The surface this binder covered in the models lay mostly along one helix of its target, with a neighbouring strand and loops at the edge. The target was a LytR/AlgR family response regulator transcription factor from an unclassified Empedobacter, and the binder was a 65-residue minibinder.

The target sequence: MSFTLKCILIDDEILGLKYLKMLCEQMEDIEVVKAYVDPELFINEIENLDFDFCILDIEMPKINGLQIANLLKEKPFIFSTAYKEYAVDAFDLDATDYIQKPIKKERLQQAVDKVKKRLQNNFSTPNNFYN

The starting binder: PPGDTPITVEEFEAVVEENAELKRMLAELMTLPGRGEAAAFAEVRRKFMKLLAEKLREYRARMAQ

Every structure and binding effect I describe was a model prediction, not an experimental finding. Each round made substitutions in the best binder so far, which I call the reference.

Round one changed binder Phe12 to Gln and Arg45 to Asp. Phe12, in the first helix, had rested against target Ile14, Leu15 and Lys18. Arg45, in the third, had touched target Leu15 and formed a salt bridge with target Glu13. Set against the reference, the variant was predicted to be a far weaker binder. No reliable pose emerged. Lost nonpolar contact or repulsion between acids could each have contributed.

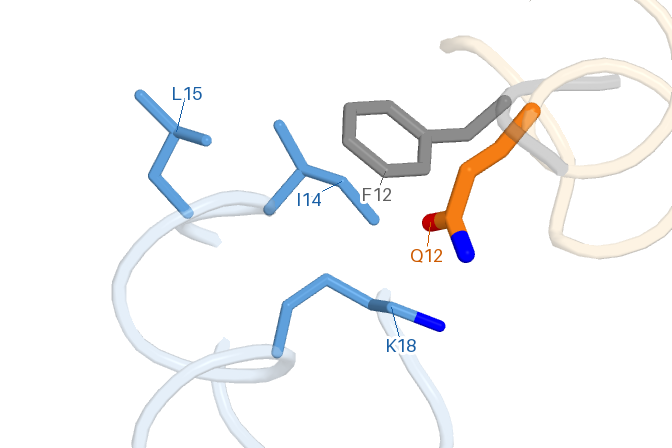
Binder Phe12 to Gln beside target Ile14, Leu15 and Lys18, with the old side chain gray, the new one orange and target residues blue. Only one of the repeated predictions is pictured each time, with dashes for its possible hydrogen bonds; the text goes by what most predictions agree on, which may be fewer bonds.

Round two changed Val9 to Ala and Pro33 to Asp. Val9, in the first helix, had grazed target Ile14, Leu17, Ala35 and Val37, while Pro33, in the second, lay against target Tyr19. The pair was expected to render the binder much less potent. The model could not place it convincingly. Both substitutions reduced nonpolar surface, but their effects could not be separated.

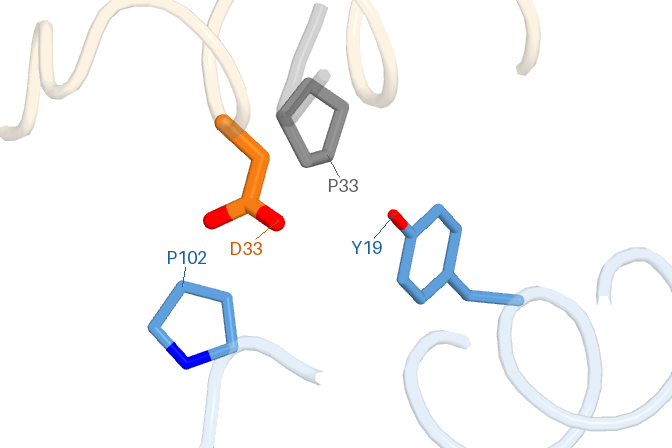
Pro33 to Asp, with target Tyr19 and Pro102.

Round three changed Phe12 to Tyr alone, at the contact with target Ile14, Leu15 and Lys18. Predicted affinity fell sharply from the reference, and no dependable pose remained. Tyrosine adds only a hydroxyl, so I inferred that this site had little room for one, or no partner to replace the water it would shed.

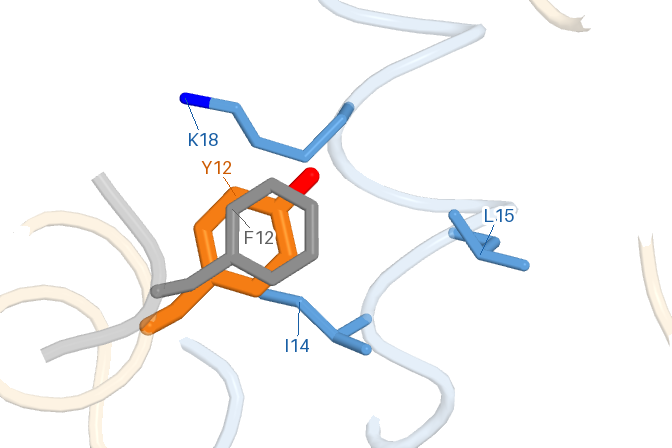
Phe12 to Tyr, with target Ile14, Leu15 and Lys18.

Round four changed Leu29 to Lys, where the second helix met target Leu15. Modelling suggested far poorer binding, with no settled arrangement of the chains. A leucine pair excludes water well, and burying a charge there was probably costly.

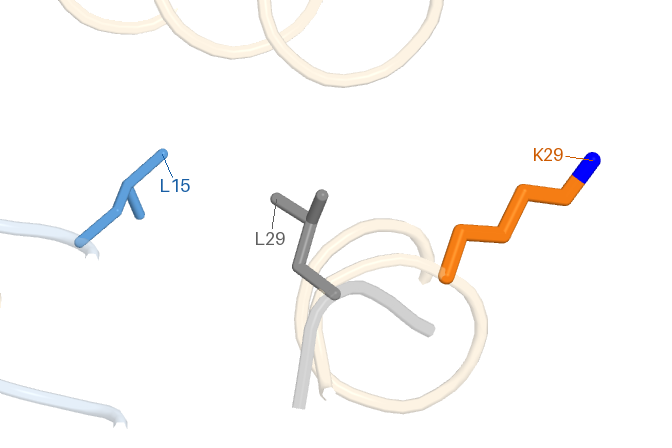
Leu29 to Lys, with target Leu15.

Round five combined Pro33 to Phe, at target Tyr19, with Arg45 to Ile, at target Glu13 and Leu15. Computed binding worsened greatly, and the pose became uncertain. The ring might have crowded Tyr19, and isoleucine could not form a salt bridge, but neither explanation was tested alone.

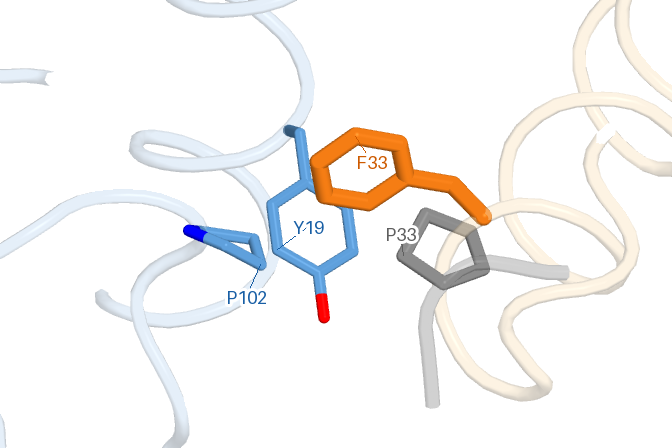
Pro33 to Phe, with target Tyr19 and Pro102.

Round six changed only Pro33 to Arg, again beside target Tyr19. I'd call this one a predicted winner, and it became the reference. Arg33 still leaned on Tyr19, while binder Ile7 lost its packing on target Ile14, and binder Phe12 and Met49 lost theirs on target Leu15. Those contacts did not explain the gain. Removing proline may have relaxed the end of the helix.

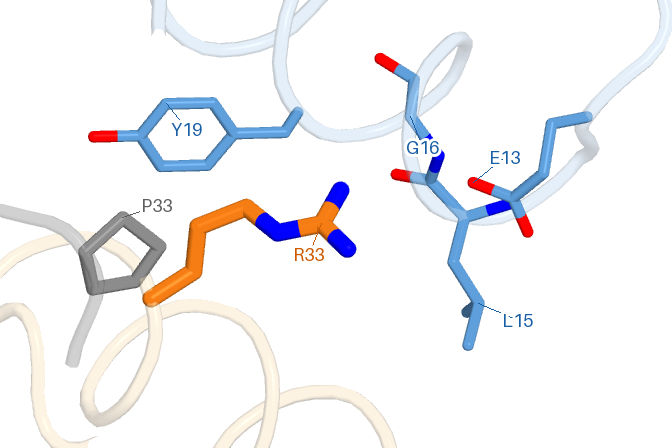
Pro33 to Arg, with target Glu13, Leu15, Gly16 and Tyr19.

Round seven changed Phe12 to Glu and the binder's Glu13 to Leu. The ring had covered target Ile14 and Lys18, and the acid had paired with target Lys18 and Lys21. This variant was modelled as a much weaker binder than the reference, without a credible pose. Moving the acid along by one position plausibly spoiled both the nonpolar contact and the salt bridges.

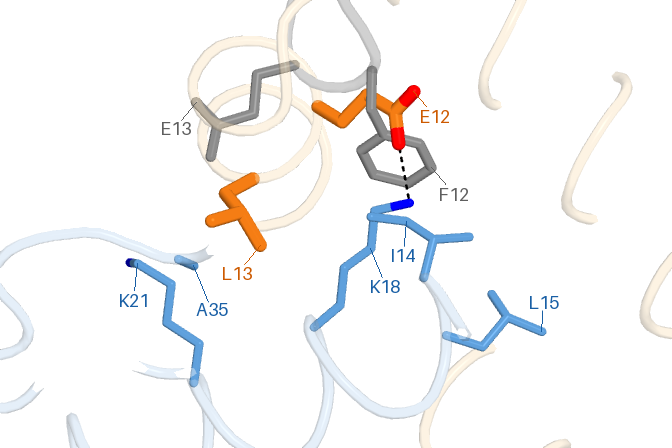
Phe12 to Glu and binder Glu13 to Leu, with target Ile14, Lys18 and Lys21.

Round eight tried Phe12 to Gln by itself, against target Ile14 and Lys18. It appeared, in the prediction, to leave the binder far less potent, again with no trustworthy pose. As with tyrosine, a polar group seemed ill suited to covering an isoleucine and the carbon stem of a lysine.

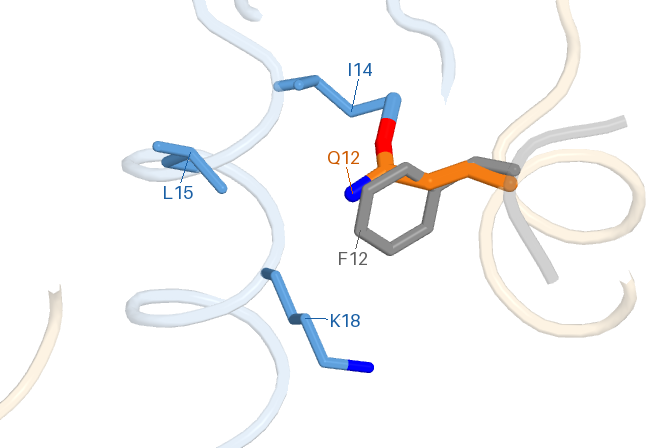
Phe12 to Gln, with target Ile14, Leu15 and Lys18.

Round nine changed Arg45 to Ile and Met49 to Val in the third helix. Arg45 had pressed on target Leu15, which Met49 only brushed. Computed affinity was greatly diminished, and the complex was poorly defined. Both replacements branch close to the backbone, which may have strained the helix or its fit.

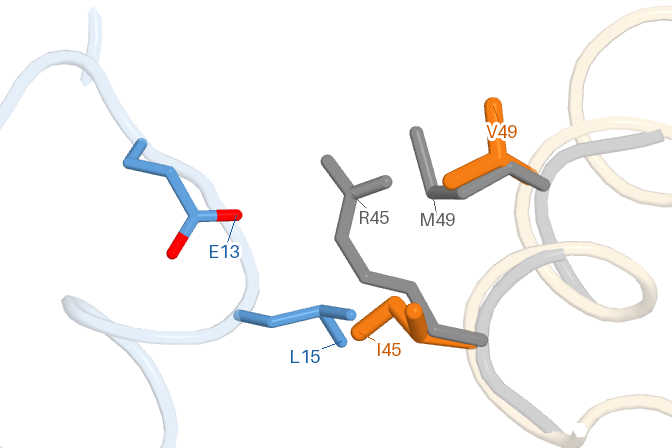
Arg45 to Ile and Met49 to Val, with target Glu13 and Leu15.

Round ten changed Arg45 to Lys alone, at target Leu15. The calculation suggested about the same binding, so the reference stayed. Lys45 kept that contact and formed a salt bridge with target Glu13. The bridge brought no evident benefit, perhaps because water competed for both charges.

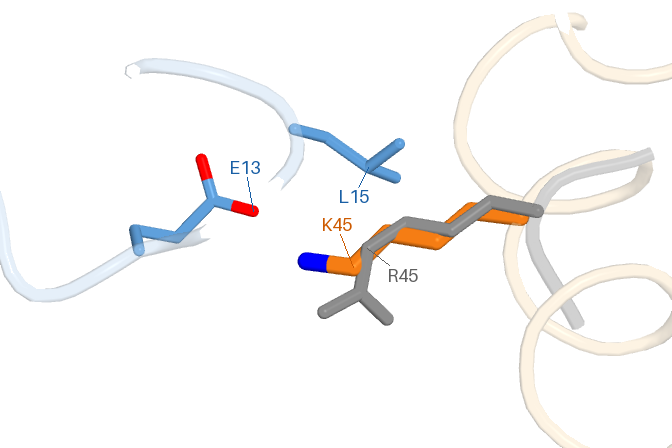
Arg45 to Lys, with target Glu13 and Leu15.

Round eleven paired Phe12 to Tyr, at target Ile14 and Lys18, with Arg45 to Trp, at target Leu15. The predicted consequence was much worse binding, and no convincing pose was found. Tyr12 had already been damaging alone, so this said little about tryptophan.

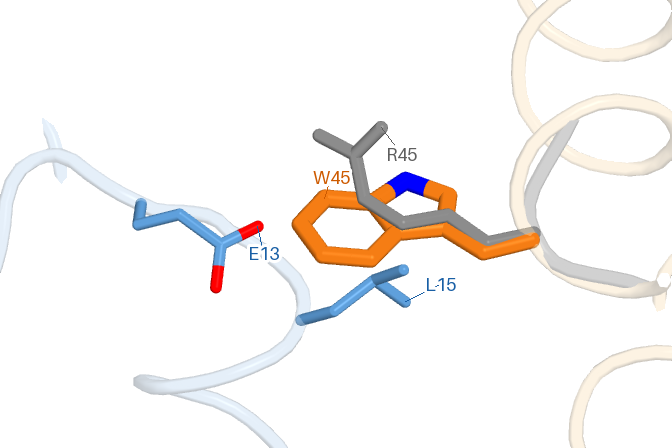
Arg45 to Trp, with target Glu13 and Leu15.

Round twelve changed Arg33 to Val, over target Tyr19. I'd call it roughly neutral for predicted binding, and arginine was kept. Val33 also lay against Tyr19, and binder Phe12 regained target Leu15. Since a small uncharged residue served about as well, arginine's advantage over proline probably did not depend on charge.

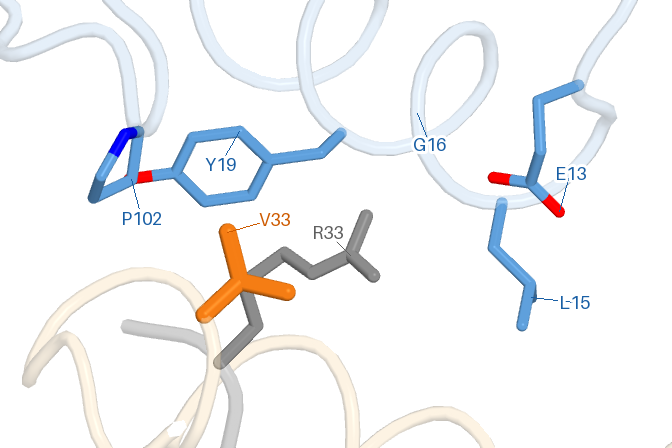
Arg33 to Val, with target Glu13, Leu15, Tyr19 and Pro102.

Round thirteen changed Val9 to Met and Met30 to Ser. Val9 by then sat against target Tyr36 and Val37, and Met30 reached from the second helix to target Lys18, Tyr19 and Met22. Beside the reference, the variant was a far weaker binder in the model, which found no firm placement. Serine could have left a cavity, or the longer residue at position 9 could have crowded the strand.

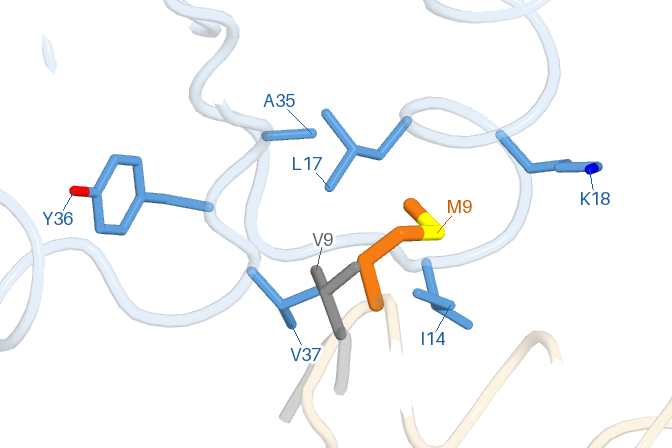
Val9 to Met, with target Leu17, Ala35, Tyr36 and Val37.

Round fourteen changed Ile7 to Arg and Ala38 to Pro. Ile7, in the opening loop, had only skimmed target Val37, and Ala38, in the third helix, had no steady contact. Together they were predicted to make the binder more potent, and both were carried forward. Arg7 formed backbone hydrogen bonds with target Val37 and Asp38, a salt bridge with Asp38, and packed against Asp38 and Leu41. Binder Val9 gained a backbone hydrogen bond to target Ala35 and contact with Leu17, and binder Met49 reached target Ile14. The loop seemed to have fastened along the target's edge. Pro38 made no lasting contact, but might have helped by shaping the start of its helix, so the credit stayed with the pair.

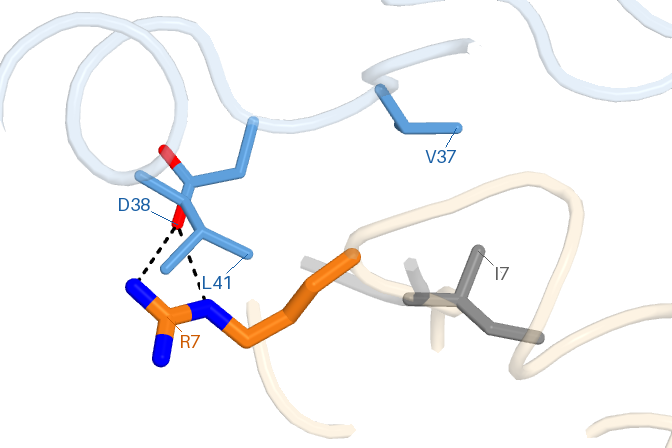
Ile7 to Arg, with target Val37, Asp38 and Leu41.

Round fifteen changed the binder's Glu13 to Asp and Leu29 to Met. The former had bridged target Lys18 and Lys21, and the latter had touched target Leu15. Expected affinity dropped steeply from the reference. Asp13 retained only Lys18, while Met29 stayed on Leu15 and binder Phe12 picked up that leucine too. The shorter acid probably could not reach both lysines, although methionine may also have fitted less well.

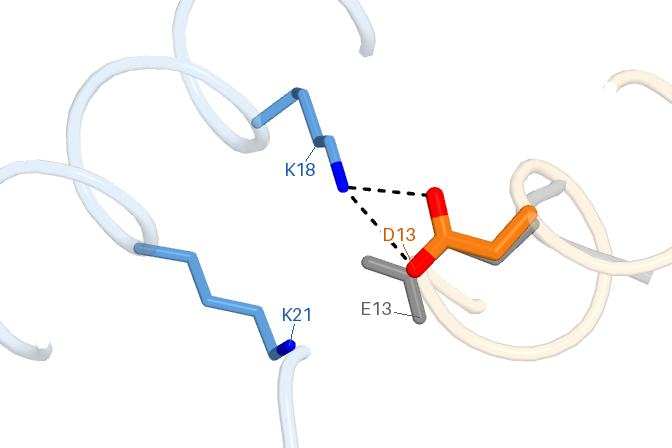
Binder Glu13 to Asp, with target Lys18 and Lys21.

Round sixteen changed Phe12 to Leu, at target Ile14 and Lys18, and Arg45 to Ser, at target Leu15. Modelling suggested better binding, and the pair entered the reference. Leu12 kept both partners, whereas Ser45 made only slight contact with Leu15. Binder Pro6 now met target Ile14, and binder Glu10 hydrogen-bonded to the backbone of target Ala35. Smaller side chains may have let the binder settle closer, though neither was tried alone. Unlike the earlier replacements at position 12, leucine was entirely nonpolar.

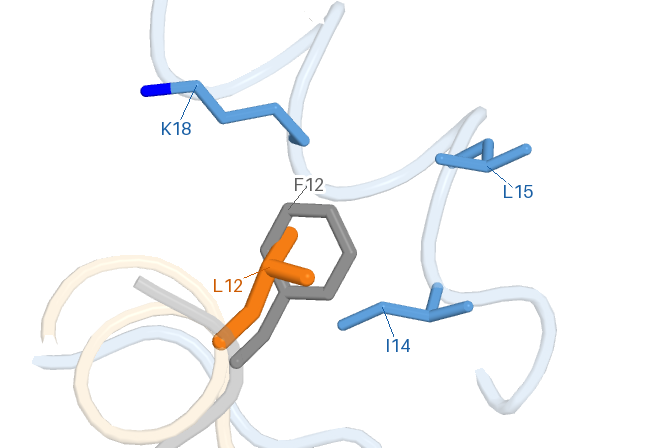
Phe12 to Leu, with target Ile14, Leu15 and Lys18.

Round seventeen changed Glu10 to Met and Met30 to Tyr. Glu10, in the first helix, had paired with target Lys21, rested on Lys34 and bonded to the Ala35 backbone. Met30 had nestled among target Leu15, Lys18, Tyr19 and Met22. Predicted binding deteriorated badly, leaving no reliable pose. Methionine could not reproduce the acid's polar bonds, and a rigid ring may have been too bulky at position 30.

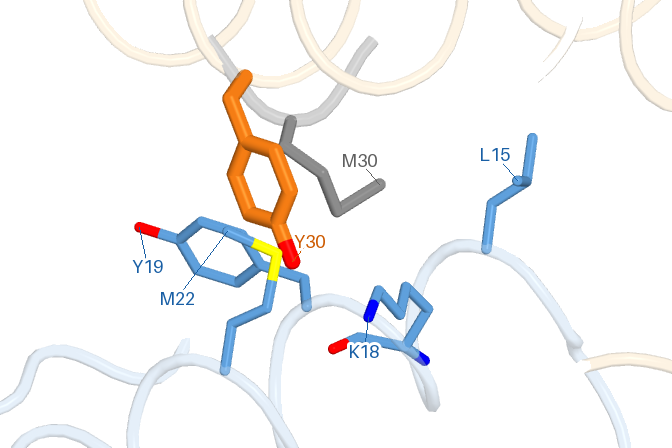
Met30 to Tyr, with target Leu15, Lys18, Tyr19 and Met22.

The best design was therefore the one from round sixteen, carrying Ile7 to Arg, Phe12 to Leu, Pro33 to Arg, Ala38 to Pro and Arg45 to Ser. It was predicted to bind far better than the starting design, with a confidently modelled interface.

Its sequence: PPGDTPRTVEELEAVVEENAELKRMLAELMTLRGRGEPAAFAEVSRKFMKLLAEKLREYRARMAQ

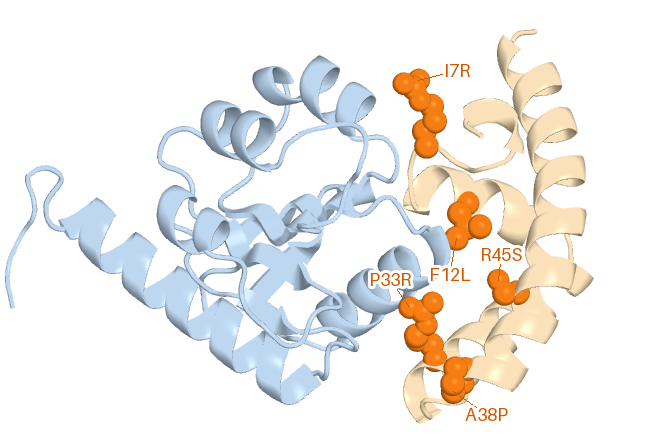
The final complex, with the target pale blue, the binder pale orange and side chains that differ from the start as orange spheres.

So what did this target want? The predictions favored a nonpolar cover over target Ile14, Leu15, Tyr19 and Met22, supplied by binder Leu12, Leu29, Met30, Phe41, Phe48 and Met49. Around it they favored complementary charges: binder Glu10 and Glu13 facing target Lys21 and Lys18, and binder Arg7 facing target Asp38. Binder Arg7 and Val9 also secured the edge through backbone hydrogen bonds. Position 33 accepted arginine or valine against target Tyr19, with arginine also reaching target Glu13 in the final model, and position 45 did not need a positive charge.

The clearest things to avoid were polar groups at binder position 12 and lysine at 29. The predictions also argued against shortening or removing the two glutamates, replacing Met30 with serine or tyrosine, and putting isoleucine at 45, though those cautions came only from paired substitutions.